Client: This site mixes acidic and basic side chains with exposed hydrophobic ones, so a binder must cover greasy patches while accommodating both charges. The target is a lipoyl-binding domain-containing protein from a Bacillota bacterium.

Its sequence is: MKIKPRFVELKVPLLTGDETLMTVGEWLVTVGDPVEIDQDLVELIFDDETFRLPSPLDGVLVAIETETGLMVEPGQVLAILEMY

The starting antibody Fv is: VH: EVKLHQSGAELVNPGASVKISCKAPGYSSTYYIMEWVKQRPGHGLEWIGEIDSSDGETNYNEKFKDKATFTADTSSNTAYMQLSSLTSDDSAVYYCAKQRITYWGQGTTVTVSS VL: DIELTQSPSSMYASLGERVTITCKASQDIDNYLNWFQQKPGKSPKTLIYHANKLKDGVPSRFSGSGSGQDYSLIISSLEFEDMGIYYCLQNDYFPMTFGGGTKLELK

Modelled complex:
């Protein structure tokens, strides 16, 4: 049985166990770039602190769904990754 | 480097069950597909199957479908493999691995006494 | 099931020698092939994934080539630390399958 491609949503994490608004900071990668597990992909800004969100997988960034400067909440989709 | 940490060695009686854990680092994403691999001396490497952490979907090698059962606990970033009805043929080193078998755990030795 | 045939099953090579290990699949696996090195008492270490991609931290003397059914692992200049057993794996079809291994020993 051929193994199917897996597309994975990169989502805003739940940091404190409650809903907390964050702002998307700098994207550290560009659509089409290869990505690796634990490579920082995007900055999230919370209470003047910057949190860097790492990749969950080795693969390719295929789409950015949420642009720099937008406010986001936990569970919101930031990007689409394709797993190798 | 991604580090997968497996539970310790097991010495068990024939007919018993054993449950092996495999923990991903706490700062890693909770999404993974965990693969399980058996290695016996002189018998090479065999893929047992996999579990998707997001929905619990499994794919088993037909050879192991009545032997192995996979679960995943996303709250602890830990995947499990239970081996049932143990015989001497189940004595082996068992590995977890993720990313289509690119990142390996350290292995768990299971010895079935006879 | 897809059969992976590794050649040779074992070999001796000298320091500085170019070493080539092959893995032949029973059908086209579209570059979904990984290479691992395993030393006694240790877990496998991934060298190459997706046929030709070098994993981070692996020395550049390692490379992978091939396509379709025919794949090779190449060590451009053998070093003492490269002794061990080498395996290929296909991850294009369930069940995922491994080659039988190639034992590499220093002359």
């Amino acid at each position: 049985m051929k193994i199917k491609p897996r597309f994975v949503e990169l989502k805003v994490p739940l940091l404190t166990g409650d809903e907390t608004l964050m702002t998307v900071g700098e994207w550290l990668v560009t659509v089409g770039d290869p990505v690796e597990i634990d490579q920082d992909l995007v900055e999230l800004i919370f209470d003047d602190e910057t949190f860097r969100l790492p990749s969950p997988l080795d693969g390719v960034l295929v789409a950015i769904e949420t642009e720099t400067g937008l406010m986001v909440e936990p569970g919101q989709v930031l990007a689409i990754l394709e797993m190798y | 480097e991604v580090k997968l940490h497996q539970s310790g060695a097991e010495l068990v009686n024939p007919g018993a069950s054993v449950k092996i854990s495999c923990k991903a680092p706490g700062y890693s994403s909770t999404y993974y597909i965990m693969e399980w691999v058996k290695q016996r001396p002189g018998h090479g490497l065999e893929w047992i199957g996999e579990i998707d952490s997001s929905d619990g979907e499994t794919n088993y090698n037909e050879k192991f479908k009545d032997k192995a059962t996979f679960t995943a606990d996303t709250s602890s970033n830990t995947a499990y493999m239970q081996l049932s009805s143990l015989t001497s043929d189940d004595s082996a080193v068992y590995y977890c691995a993720k990313q289509r078998i690119t990142y390996w755990g350290q292995g768990t030795t299971v010895t079935v006494s006879s | 099931d897809i059969e992976l045939t590794q050649s040779p099953s074992s070999m001796y090579a000298s320091l500085g020698e170019r070493v080539t290990i092959t893995c032949k699949a029973s059908q086209d696996i579209d570059n979904y092939l990984n290479w691992f090195q395993q030393k006694p008492g240790k877990s496998p270490k991934t060298l190459i994934y997706h046929a030709n991609k070098l994993k981070d931290g692996v020395p550049s003397r390692f490379s992978g080539s091939g396509s379709g059914q025919d794949y090779s692992l190449i060590i451009s200049s053998l070093e003492f630390e490269d002794m061990g057993i080498y395996y290929c794996l296909q991850n294009d079809y369930f069940p995922m399958t491994f080659g039988g291994g190639t034992k590499l020993e220093l002359k």

Consultant: All structures and binding effects here are computed rather than measured, and may be mistaken. HC and LC mark the antibody's heavy and light chains, each numbered sequentially; unmarked residues are the target's.

Client: The first candidate pairs HC S29E with LC D92S. The serine rests on P56, while the aspartate has a salt bridge to K2 and a backbone hydrogen bond with I3.

Consultant: Predicted binding is about unchanged. The P56 contact and salt bridge go, but the backbone bond survives, suggesting that the bridge is dispensable here.

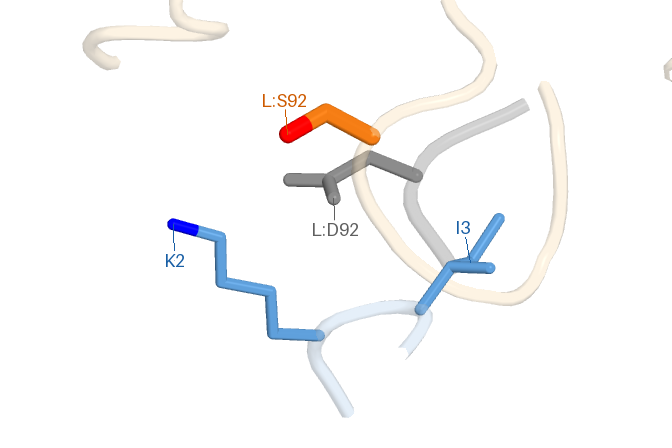
LC D92S beside K2 and I3, with the old side chain gray, the new one orange and target residues blue. Here and below, any dashes link polar atoms that lie close in one sampled model; the text follows the consensus of the predictions, so the two can differ.

Client: What about HC Q99D with LC D92Y, again opposite K2? The glutamine touches L57, D58 and M83, and hydrogen-bonds to the D58 backbone.

Consultant: The pair is predicted to diminish binding. LC Y92 hydrogen-bonds to K2, while HC D99 keeps only M83. An acid near D58 may be unwelcome, though either replacement could be responsible.

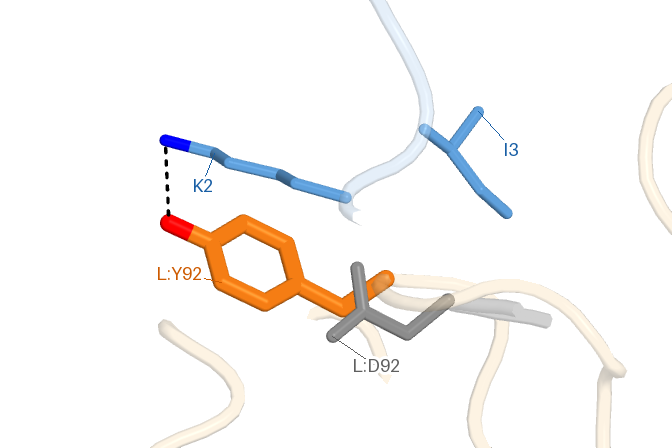
LC D92Y beside target K2 and I3.

Client: And LC D56L with LC D92F? These aspartates face E36 and K2, respectively.

Consultant: This candidate is less likely to bind, by the model. The like-charge pairing with E36 disappears, and LC F92 lies against K2 without a salt bridge. Trading that charge for bulk may outweigh any relief.

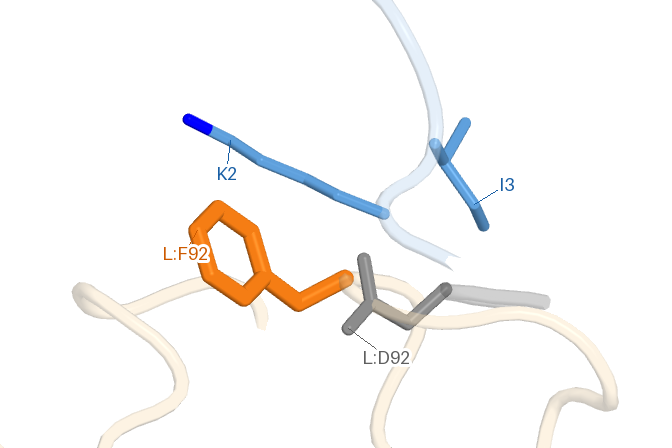
LC D92F beside target K2 and I3.

Client: What does HC Q99F do alone, replacing the glutamine that bonds to the D58 backbone?

Consultant: It is predicted to diminish binding sharply. The ring reaches I37, P56, L57 and M83, but that bond is lost, as is one from HC R100 to the K4 backbone. Hydrophobic contact apparently cannot repay those polar losses.

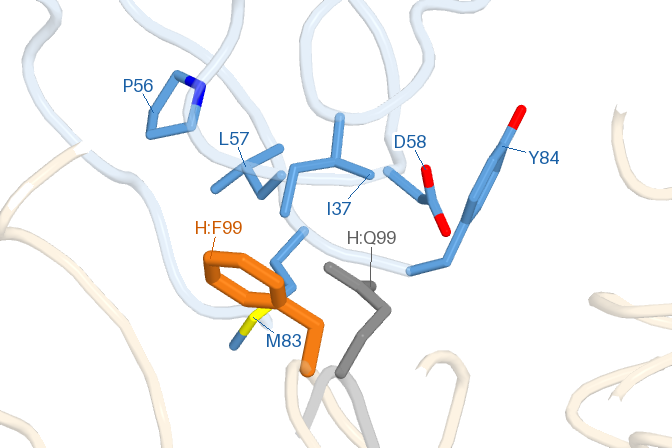
HC Q99F among target I37, P56, L57, D58 and M83.

Client: Next come HC Y103S and LC N91S. The tyrosine touches I37 and hydrogen-bonds to D58; the asparagine grazes I3.

Consultant: Together they make binding less likely, by the model. LC S91 still grazes I3, but HC S103 has no lasting contact. Losing the ring probably matters, even though HC T102 picks up a bond to D58.

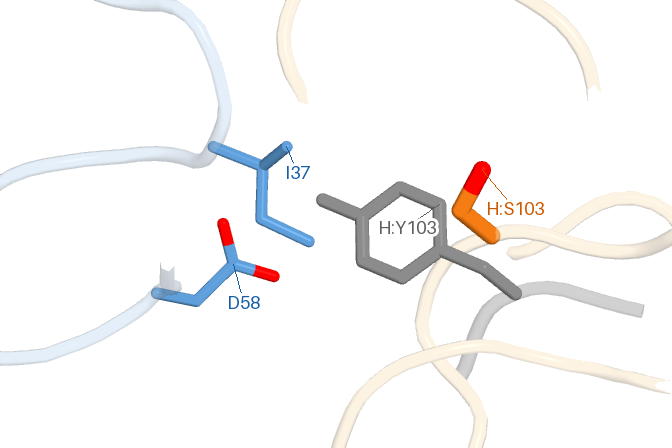
HC Y103S near target I37 and D58.

Client: How about LC Y93W, where the tyrosine lies against M1 and K2?

Consultant: The prediction hardly moves. Tryptophan covers the same residues, so its larger ring seems to add little.

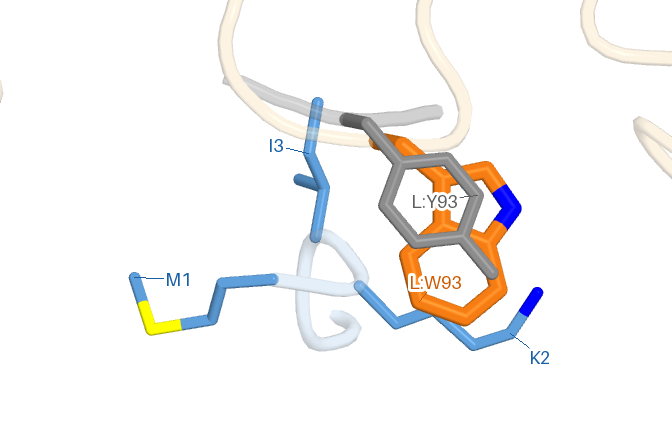
LC Y93W alongside target M1, K2 and I3.

Client: And HC K98W? That lysine only brushes I37.

Consultant: Modelled binding stays level. Tryptophan settles against I37 and HC Y31 meets R6, but HC R100 loses its bond to K4, perhaps cancelling the gains.

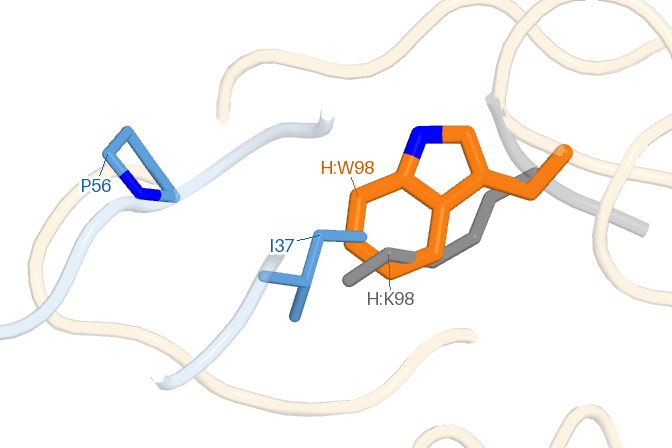
HC K98W near target I37 and P56.

Client: What happens with HC Y27R, whose tyrosine skims D38 and P54?

Consultant: It is predicted to boost binding, and this candidate replaces the starting antibody as the parent sequence. Arginine rests on P54 and forms a salt bridge with D40, so positive charge plausibly suits this acidic patch. HC Y31 also gains contact with L57, and HC R100 bonds to the Y84 backbone.

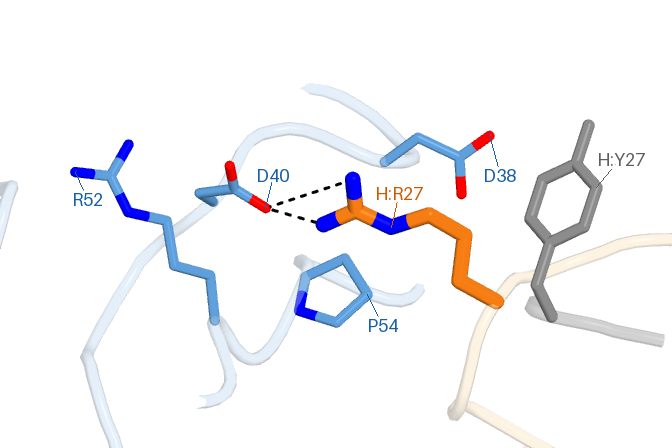
HC Y27R among target D38, D40, R52 and P54.

Client: Now take HC Q99K with HC I101M. The glutamine contacts D58 and M83; the isoleucine has no persistent target partner.

Consultant: This candidate is more likely to bind, by the model, and both replacements enter the parent sequence. The pose shifts: HC K99 lies against D58 and Y84, HC R27 switches its bridge from D40 to D38, and HC T30 meets I37. Lysine may suit the acidic surroundings, but HC M101, still off the target, could contribute indirectly.

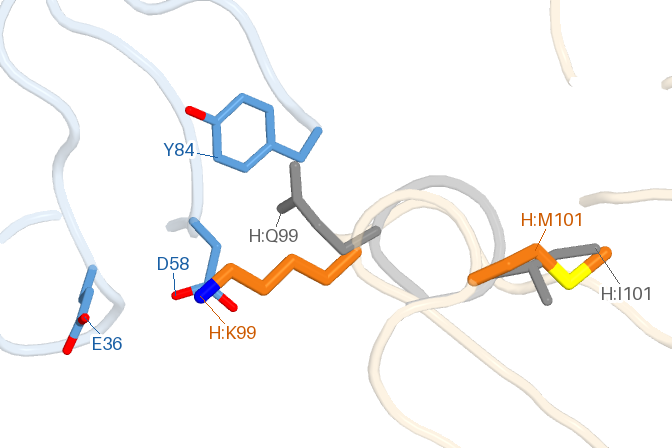
HC Q99K and HC I101M with target E36, D58 and Y84, the old binder overlaid on the new pose.

Client: What about HC R100D? The arginine now bridges to E82 and touches Y84.

Consultant: Reversing the charge is predicted to diminish binding. Contact with Y84 remains, but the E82 bridge goes, along with one between HC E57 and R6. This spot probably prefers a cation.

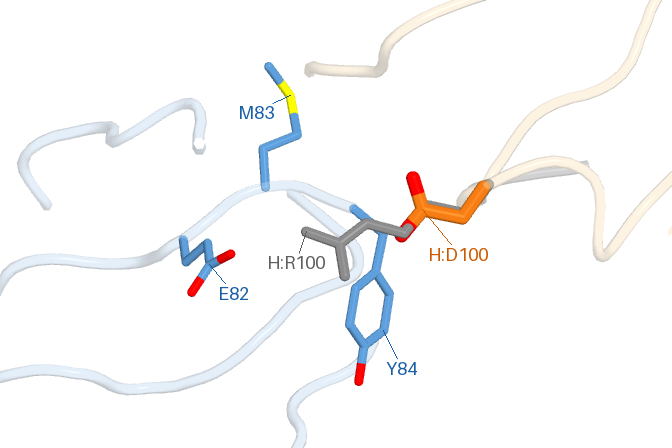
HC R100D near target E82, M83 and Y84.

Client: And HC Y32L with LC Y93H? The first tyrosine scarcely reaches M83; the second covers M1 and K2.

Consultant: Binding is far less likely, by the model. The contacts stay much the same and do not explain the drop.

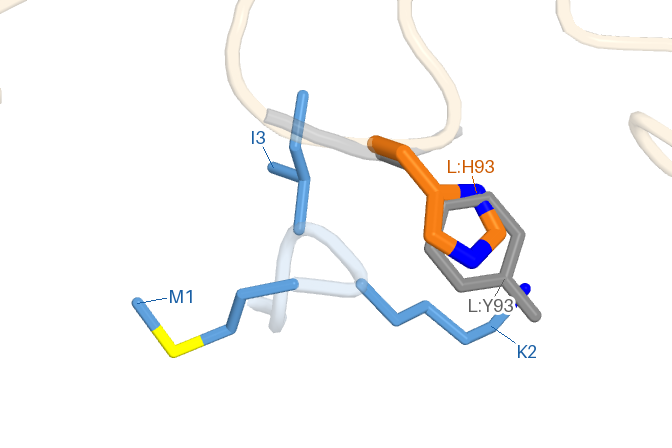
LC Y93H alongside target M1, K2 and I3.

Client: Consider HC D52N with HC K98F. In the parent sequence, these positions form salt bridges with R6 and D58, respectively.

Consultant: The combination is predicted to boost binding and becomes the parent sequence. Both bridges vanish; HC N52 meets M83, HC F98 brushes I37 and D58, and HC R27 gains a backbone hydrogen bond to D38. Burying charges costs hydration, which those bridges may not repay, but neither replacement can be credited alone.

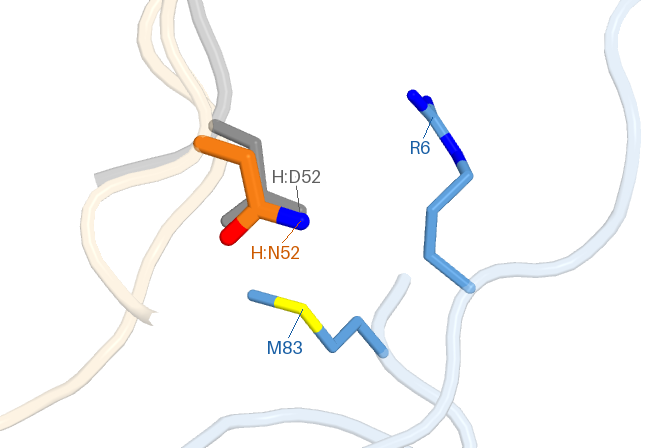
HC D52N near target R6 and M83.

Client: How does HC S54T fare? The serine sits at the edge of V8 and M83.

Consultant: It is predicted to diminish binding, despite fuller contact with both. The added methyl might crowd the site or strain the loop.

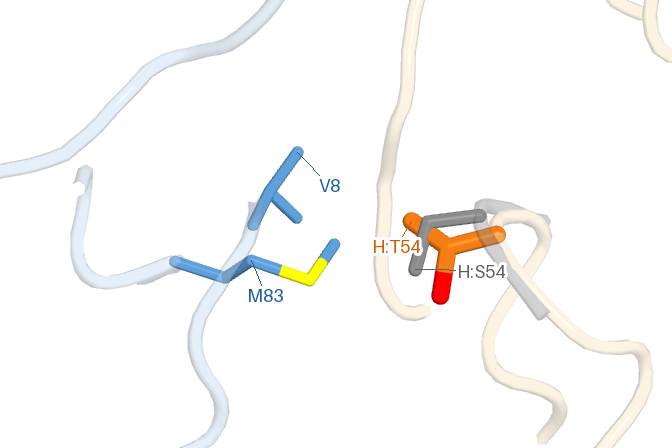
HC S54T beside target V8 and M83.

Client: What of HC R27L with HC F98Y? The arginine lies against D38, and the phenylalanine skims I37 and D58.

Consultant: Binding is about as likely as before, by the model. HC Y98 hydrogen-bonds to D58, while leucine keeps the packing and backbone bond at D38, suggesting that charge is no longer essential there.

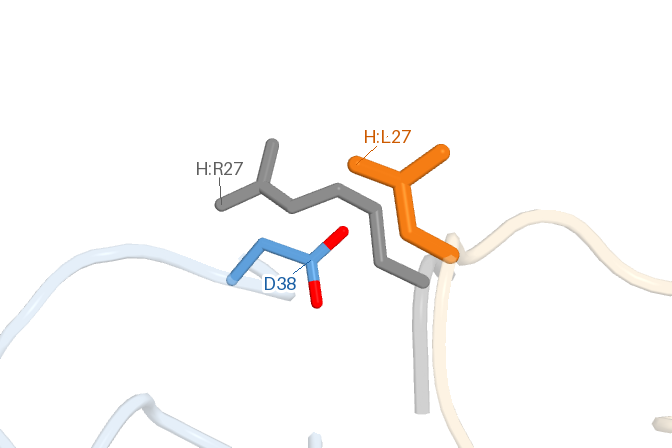
HC R27L beside target D38.

Client: And HC Y31V? The tyrosine touches V8 and P56, sharing a backbone hydrogen bond with the latter.

Consultant: Predicted binding holds steady. Valine keeps both P56 interactions and exchanges V8 for L57 and M83, apparently an even trade.

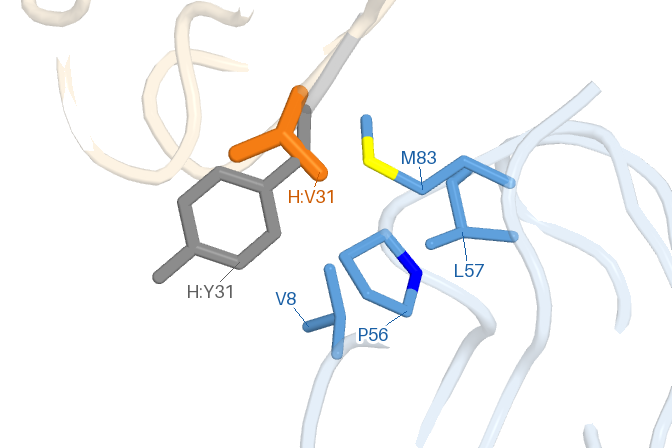
HC Y31V among target V8, P56, L57 and M83.

Client: Suppose HC R27M accompanies LC Y93H, at positions contacting D38 and the M1–K2 segment, respectively.

Consultant: Little change in binding is expected, and both keep their contacts. Histidine thus seems tolerated, pointing to HC Y32L as the likelier cause of the earlier drop, perhaps through lost loop support.

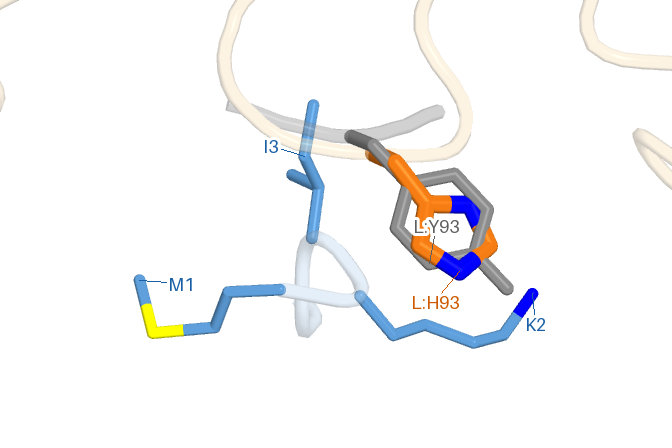
LC Y93H next to target M1, K2 and I3.

Client: What about HC T30I with LC F94N? Threonine touches I37 and P56; phenylalanine covers M1 and I3.

Consultant: This candidate is less likely to bind, by the model. Isoleucine keeps the same partners. Asparagine retains I3 and a backbone bond with M1 but loses the packing against M1, which may be the cost.

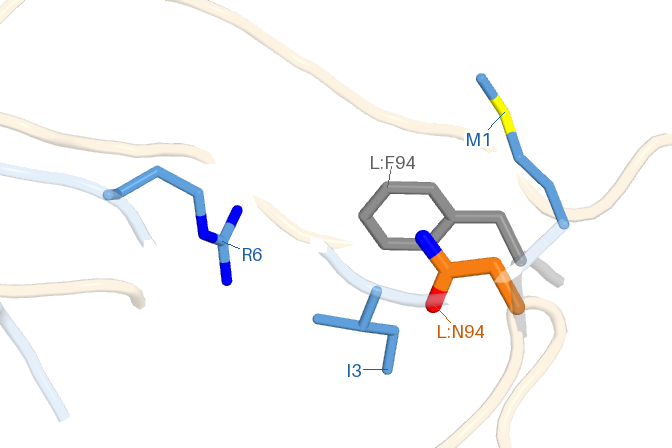
LC F94N near target M1, I3 and R6.

Client: And HC G26Y with LC D92Q? Glycine grazes I37 and D38, while aspartate bridges to K2.

Consultant: They are predicted to diminish binding. Tyrosine meets I37 and HC K99 bridges to D58, but glutamine merely rests against K2, and HC R27 lets go of D38. Either the missing charge or a loop disturbed by losing glycine could explain it.

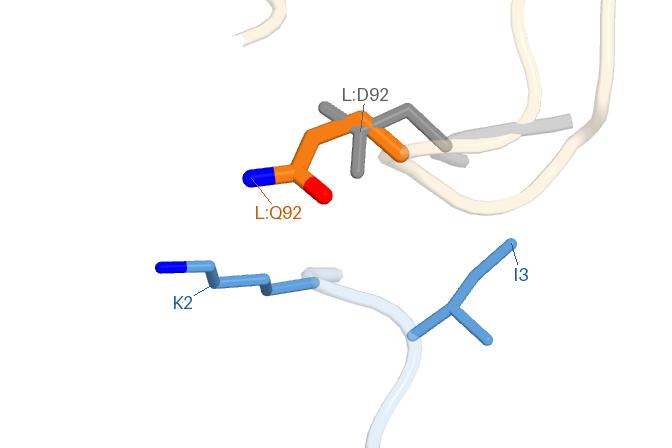
LC D92Q beside target K2 and I3.

Client: Which candidate is best overall?

Consultant: The one carrying HC Y27R, HC D52N, HC K98F, HC Q99K and HC I101M. It is far more likely to bind than the starting antibody, by the model, and its interface is confidently predicted.

Its sequence is: VH: EVKLHQSGAELVNPGASVKISCKAPGRSSTYYIMEWVKQRPGHGLEWIGEINSSDGETNYNEKFKDKATFTADTSSNTAYMQLSSLTSDDSAVYYCAFKRMTYWGQGTTVTVSS VL: DIELTQSPSSMYASLGERVTITCKASQDIDNYLNWFQQKPGKSPKTLIYHANKLKDGVPSRFSGSGSGQDYSLIISSLEFEDMGIYYCLQNDYFPMTFGGGTKLELK

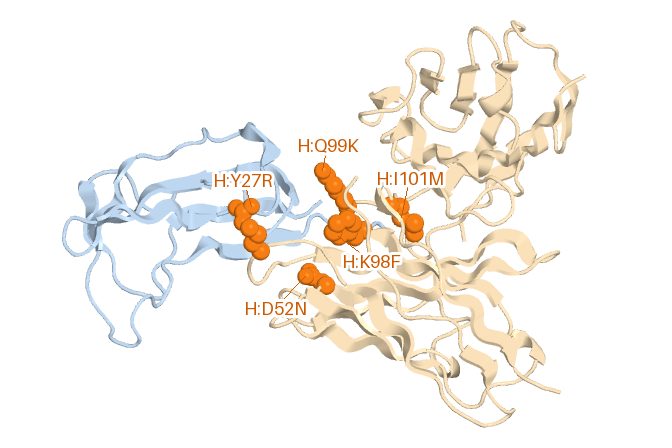
The final complex, with the target pale blue, the binder pale orange and side chains that differ from the start as orange spheres.

Client: What does this target want from a binder?

Consultant: The predictions favor selectively placed charges: HC K99 beside D58 and Y84, HC R100 opposite E82, and HC E50 opposite R6, with neutral residues at HC 52 and HC 98. Along M1 to I3, they favor backbone bonds from LC D92 and LC F94, with rings at LC 93 and LC 94. HC 27, HC 30 and HC 31 cover D38, I37 and P56; arginine, leucine or methionine serves at HC 27 in the final pose, and tyrosine or valine at HC 31.

They disfavor phenylalanine at HC 99, aspartate at HC 100 and threonine at HC 54. Less certainly, because those replacements come in pairs, they argue against enlarging LC D92 or HC G26, putting an acid at HC 99, or removing the rings of HC Y32, HC Y103 and LC F94.